# Editing a nanobody against an IraD/Gp25-like protein

The target is an IraD/Gp25-like domain-containing protein from Betaproteobacteria.

Target sequence: MSSYTGMDAATGRAIHDDDHIRQSIARILTTPRGSRIERREFGSILPDLIDRPLNGKTRMQAMATTVMALAAWEPRIELTRVLLQTGTGAAAGALTIDIDARRRAGGQPLQFAIPLRS

Starting nanobody, numbered sequentially along the chain: EVQLVESGGGVVQPGGSLRLSCAASGFTFSDVIMYWYRQAAGIERELIASIDTDGTANYVDSVKGRFTISRDNSENTMYLQMNSLRAEDTGLYYCTATQQRPEGYGLYVKRYWGQGTLVTVSS

Structure prediction before any mutation:
């Protein structure tokens, strides 16, 4: 069994297992590599990639970077698909990364939508 | 069929050395990034090292200077040379490979794990 009761990261670190995985994914993807003194390899280059306008090549690079970072730092899931979503209309300029995965223990399918830029 | 088989684990005294191997088959080895993970009893698996397709290696701080990851593309094998072993290095060591395939507007991903090889560092 891999569940526990808790609070979200905004108020504490005790959260339900799926919420803990979601917060871990968000932290991995939004923490620039080299920004943690105690663990400088942690994080991803994704913040650097999305700091500028995206084109077709850099959109694919952002998705590949997401796969690499989560494969390295979130071992509780097995990724199956990653898709970068861009906002339209009033949400133009927003970026969200959609993640399809399976829980490694038990194979339960999981889906996350992680905001990267609003 | 993709297979990853670790070997080379065993029992060693503190300060000793071991060399782990990960034999891979069923995919183009030179095209994927490979990783070593370890798992101590009661702890989640942790990344310890990775090696990119160009041979660029990365390590977590706890193993830097003691462990060396390498790959031999002609033998479809990844290695982990472990020197100056400590009791905290005890655990089950896994190799993994992650494949990516562009499809439509997204990336499809498949990750493969080996069965693990046990390393015990004890006096």
């Amino acid at each position: 069994m891999s569940s526990y009761t808790g609070m979200d990261a905004a108020t504490g670190r005790a959260i339900h297992d799926d919420d803990h995985i979601r917060q871990s994914i968000a932290r991995i993807l939004t923490t620039p590599r080299g920004s943690r003194i105690e663990r400088r390899e942690f994080g991803s280059i994704l913040p650097d990639l999305i700091d500028r306008p995206l084109n077709g090549k850099t959109r694919m690079q952002a998705m590949a970077t997401t796969v690499m970072a989560l494969a390295a730092w979130e071992p509780r899931i097995e990724l199956t698909r990653v898709l970068l979503q861009t906002g339209t209309g009033a949400a133009a300029g927003a970026l969200t990364i959609d993640i399809d995965a399976r829980r490694r223990a038990g194979g339960q399918p999981l889906q996350f939508a992680i905001p990267l830029r609003s | 069929e993709v297979q990853l088989v670790e070997s080379g684990g065993g029992v060693v005294q503190p300060g000793g050395s071991l060399r782990l191997s990960c034999a891979a088959s069923g995919f183009t080895f030179s095209d994927v990034i490979m990783y070593w993970y370890r798992q101590a009893a009661g702890i989640e698996r942790e990344l310890i090292a990775s090696i990119d397709t160009d041979g660029t290696a990365n390590y977590v701080d706890s193993v830097k200077g003691r462990f060396t990851i390498s790959r031999d593309n002609s033998e479809n094998t990844m290695y982990l040379q472990m020197n100056s072993l400590r009791a905290e290095d005890t655990g089950l060591y896994y190799c993994t490979a992650t494949q990516q395939r562009p499809e439509g507007y997204g990336l499809y991903v498949k990750r493969y794990w080996g069965q693990g090889t046990l390393v015990t560092v004890s006096s």

All structures and outcomes here are computed predictions, not measurements.

Round 1. What does Y35R/L107D do to the starting nanobody? Result: A large predicted loss, so the start remains the template. Binder Y35 only grazes target M68 and A71, but L107 in CDR3 rests against target M60, M63 and A64 and pairs backbones with V82. The variant cannot be placed reliably. Charge probably suits these nonpolar surfaces poorly, though neither edit is tested alone.

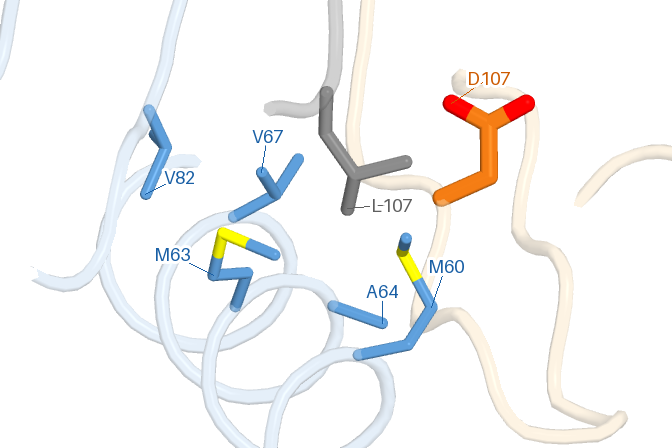
L107D on the template's pose near target M60, M63, A64 and V82, with the old side chain gray, the new one orange and target residues blue. Throughout, dashed lines are the polar contacts of just the one model drawn; some don't hold up in repeat predictions, and the text doesn't count them.

Round 2. How does N58V/T98R fare? Result: Predicted affinity is far lower. In the template, binder N58 lies at the fringe of target R33, and binder T98 brushes target V67 and A71. The new arrangement is uncertain, but a long, charged arginine may be hard to fit beside those small hydrophobic residues.

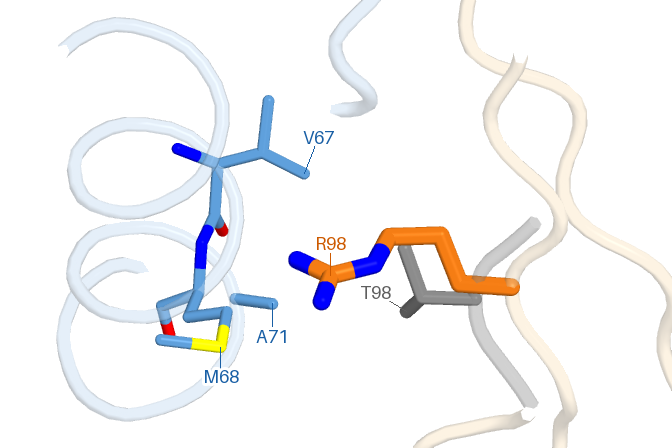
T98R near target V67, M68 and A71.

Round 3. What follows from P102A/L107V in CDR3? Result: The pair is disfavored by the calculation. Both original side chains lean on target M60, and the leucine also reaches M63 and A64. No dependable complex emerges, though shrinking both residues plausibly leaves this helical patch less well covered.

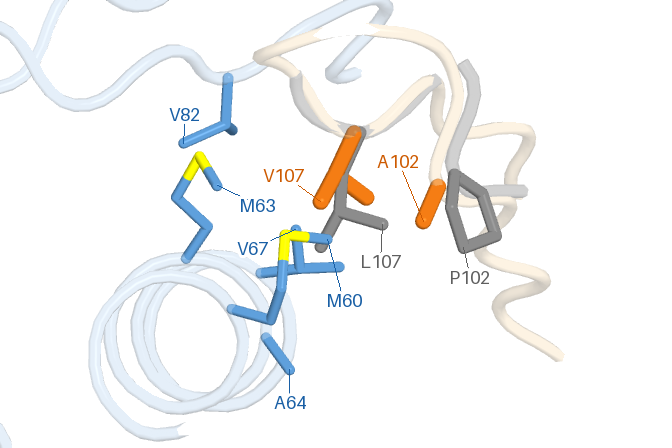
P102A/L107V near target M60, M63, A64 and V82.

Round 4. What is the effect of Y108N? Result: A predicted gain, and this becomes the template. The tyrosine lies against target R81, whereas the asparagine hydrogen-bonds to it, and binder E103 gains a backbone hydrogen bond to the same arginine. A small polar side chain seems to let this strand residue engage CDR3 more fully.

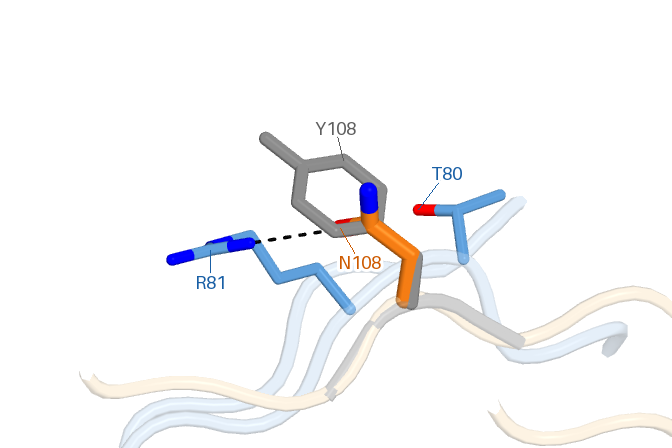
Y108N beside target T80 and R81.

Round 5. How does the template respond to N58R/T98V/Y105E? Result: Predicted affinity is higher, and all three edits are carried forward. Where binder Y105 makes only glancing contacts, E105 forms a salt bridge and a backbone hydrogen bond with target R59. Binder R58 forms a salt bridge with target E41, despite sitting near the positive R33. Binder V98, like the threonine, hardly reaches target V67 and A71. The new charge pairs are a likely explanation, but no edit can be credited separately.

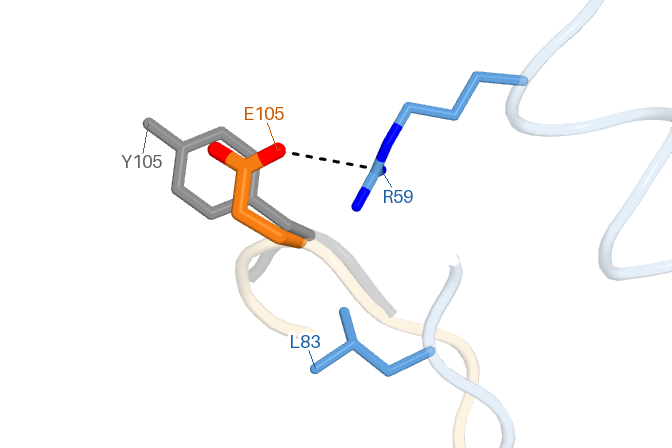
Y105E with target R59 and L83.

Round 6. What happens with R58E/V98L/V109Y? Result: This is a far poorer predicted binder, with no trustworthy placement. In the template, binder R58 pairs with target E41, and V98 makes little contact. Binder V109 nestles against target V67, L79 and T80, sharing a backbone hydrogen bond with T80. Repulsion from E41 or crowding by either larger side chain could be responsible.

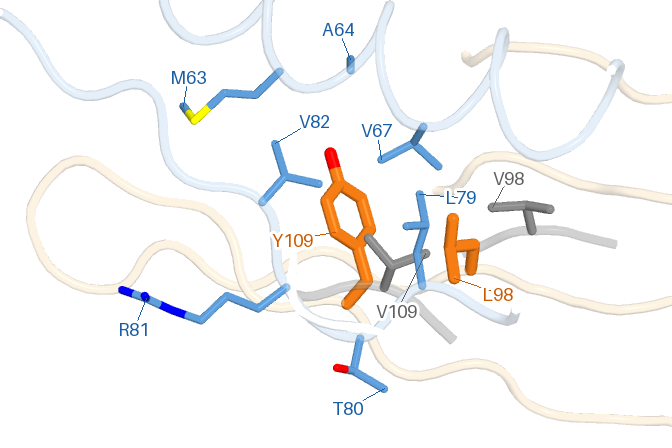
V98L/V109Y among target A64, V67, L79 and T80.

Round 7. What about V109N alone? Result: The predicted effect is strongly negative. Valine's contacts with target V67, L79 and T80 give way to an unresolved complex. Asparagine is similar in size but polar and less suited to a strand, which suggests that this site needs a hydrophobic residue that supports backbone pairing.

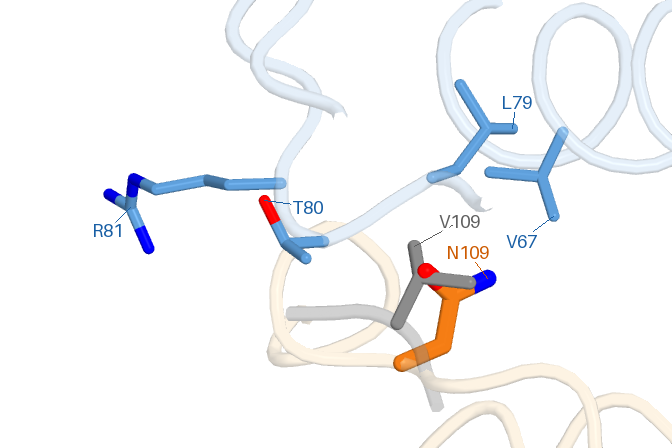
V109N on the template's pose near target V67, L79 and T80.

Round 8. Where does Q100V/P102W/E105Q lead? Result: Predicted affinity is about the same, and the template stays. Binder Q100 sits against target A64 and V67, while V100 only skims V67. Binder W102 adds target M63 to the proline's M60 contact, and L107 picks up target V67. Binder Q105 gives up the salt bridge and hydrogen bond to target R59. Added packing may offset these losses.

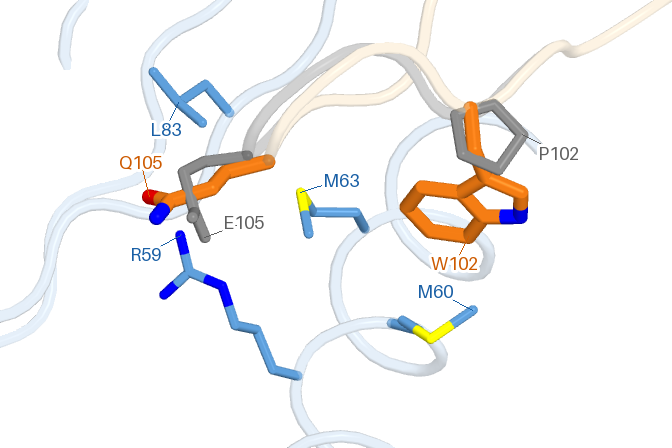
P102W/E105Q with target R59, M60, M63 and L83.

Round 9. What does P102I do by itself? Result: The calculation shows no clear preference, so proline is retained. Isoleucine meets target M60 just as proline does, suggesting that another sizeable nonpolar side chain can serve here.

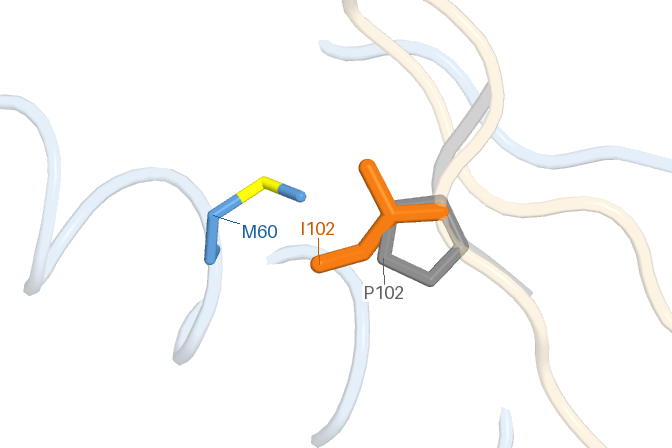
P102I beside target M60.

Round 10. How does L107Q compare with the template? Result: A predicted loss. Glutamine keeps the contact with target M63 and the backbone hydrogen bond to V82, but its packing shifts from A64 to V82. Because the backbone pairing survives, the cost probably comes from putting a polar amide on a hydrophobic patch.

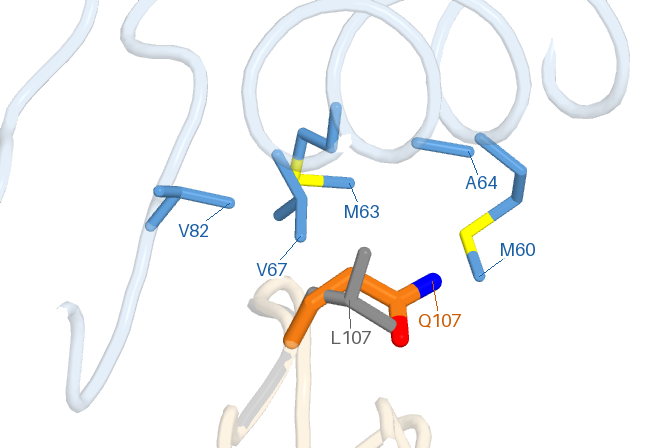
L107Q among target M60, M63, A64 and V82.

Round 11. What comes of L107F/N108Y? Result: Predicted affinity is lower. Binder F107 preserves the leucine's contacts and adds target M60. Binder Y108, however, merely brushes target T80, and the hydrogen bonds from binder N108 and E103 to target R81 disappear. Round 4 points to the returning tyrosine as the likely cause, leaving phenylalanine's own effect unknown.

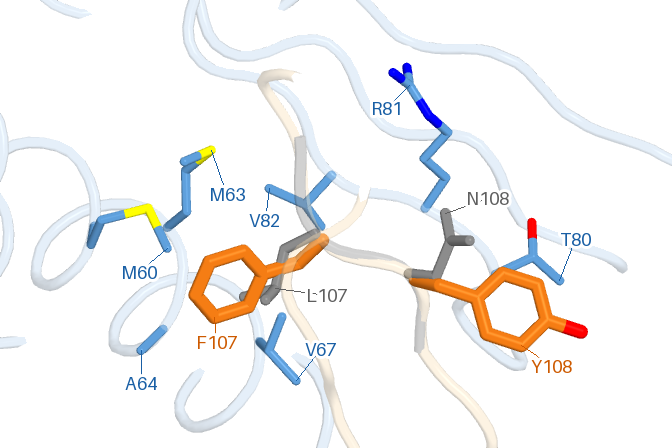
L107F/N108Y with target M60, M63, A64, T80 and R81.

Round 12. How does the calculation treat Y35F/G106P? Result: The pair is heavily disfavored and yields no credible binding geometry. In this template, binder Y35 lies against target A71 and A72, while binder G106 lightly touches target M63 and R81 through L83. Phenylalanine removes a hydroxyl capable of hydrogen bonding, and proline restricts the backbone just before the paired stretch of CDR3. Either could matter.

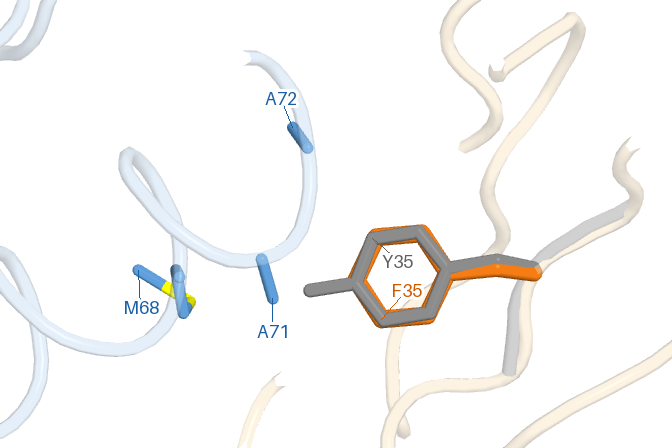
Y35F on the template's pose near target M68, A71 and A72.

Round 13. What does N108Y/V109H bring? Result: A large predicted loss, with the complex too uncertain to read. The edits replace the asparagine bonded to target R81 and the valine seated against target V67 and L79. Earlier rounds suggest that both contribute, with histidine probably too bulky or polar for the valine's place.

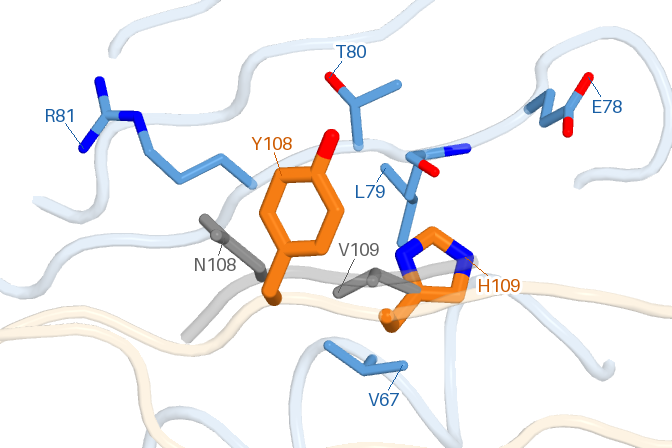
N108Y/V109H near target V67, L79, T80 and R81.

Round 14. What changes with Y59T/Q100M? Result: This is a better predicted binder and becomes the template. Binder position 59 scarcely contacts target E41 with either side chain, and binder M100 covers target A64 and V67 as glutamine does. Elsewhere, binder D61 gains a hydrogen bond to the backbone of target R40, while binder R111 and W113 lose their packing against target E78. Methionine may suit the nonpolar helix face better, but the contacts do not settle which edit helps.

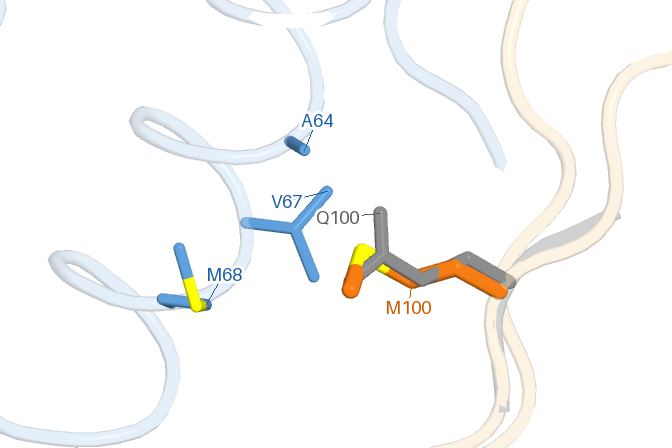
Q100M beside target A64, V67 and M68.

Round 15. How does N108R fare? Result: The predicted effect is roughly neutral, and asparagine stays. Arginine only grazes target T80. The hydrogen bonds from binder N108 and E103 to target R81 are lost, as is the packing of binder L107 against target V82. The contacts do not explain why this costs so little, and they caution against crediting round 4 to hydrogen bonds alone.

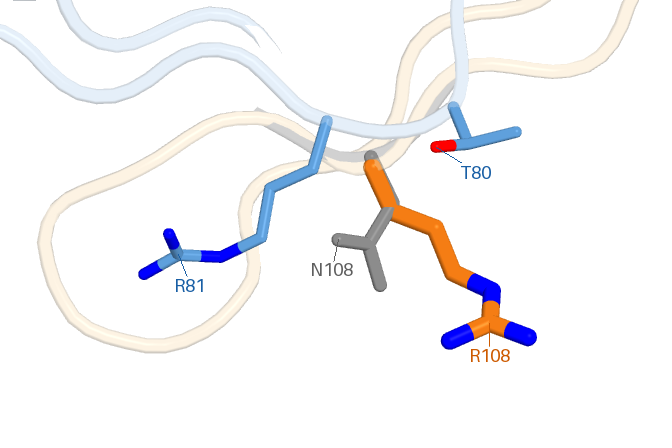
N108R beside target T80 and R81.

The best design overall carries N58R/Y59T/T98V/Q100M/Y105E/Y108N, from rounds 4, 5 and 14. It is a far better predicted binder than the start, with a confidently modelled interface.

Final sequence: EVQLVESGGGVVQPGGSLRLSCAASGFTFSDVIMYWYRQAAGIERELIASIDTDGTARTVDSVKGRFTISRDNSENTMYLQMNSLRAEDTGLYYCTAVQMRPEGEGLNVKRYWGQGTLVTVSS

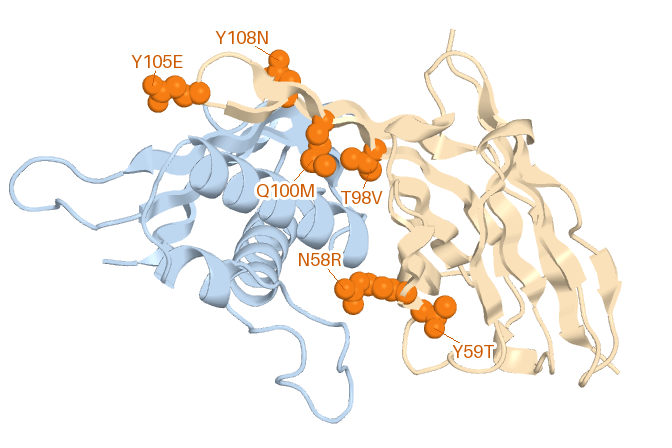
The whole final complex, with the target pale blue, the binder pale orange and side chains that differ from the start as orange spheres.

What does this target want from a binder? The predictions favor a CDR3 that pairs its backbone with target T80 and V82 while laying hydrophobic side chains along target M60, M63, A64 and V67. Binder L107 and V109 do both jobs, and a polar substitution at either is enough to lower predicted affinity. Binder M100 and P102 extend this cover, with isoleucine a comparable choice at 102. At binder 108, asparagine is favored over tyrosine, though arginine does about as well.

Around this core, binder Y35 and Y37 hydrogen-bond to the target's helical backbone, and binder I33 and L47 cover target M68, A72 and W73. The favored design also matches charges, setting binder R58 against target E41 and binder E105 against target R59, although neither pairing is tested alone.

The predictions argue most directly against polar side chains at binder 107 and 109 and tyrosine at 108. On the weaker evidence of combined edits, they also discourage rings at 109, shrinking 102 and 107 together, arginine at 35 or 98, glutamate at 58, and Y35F combined with G106P.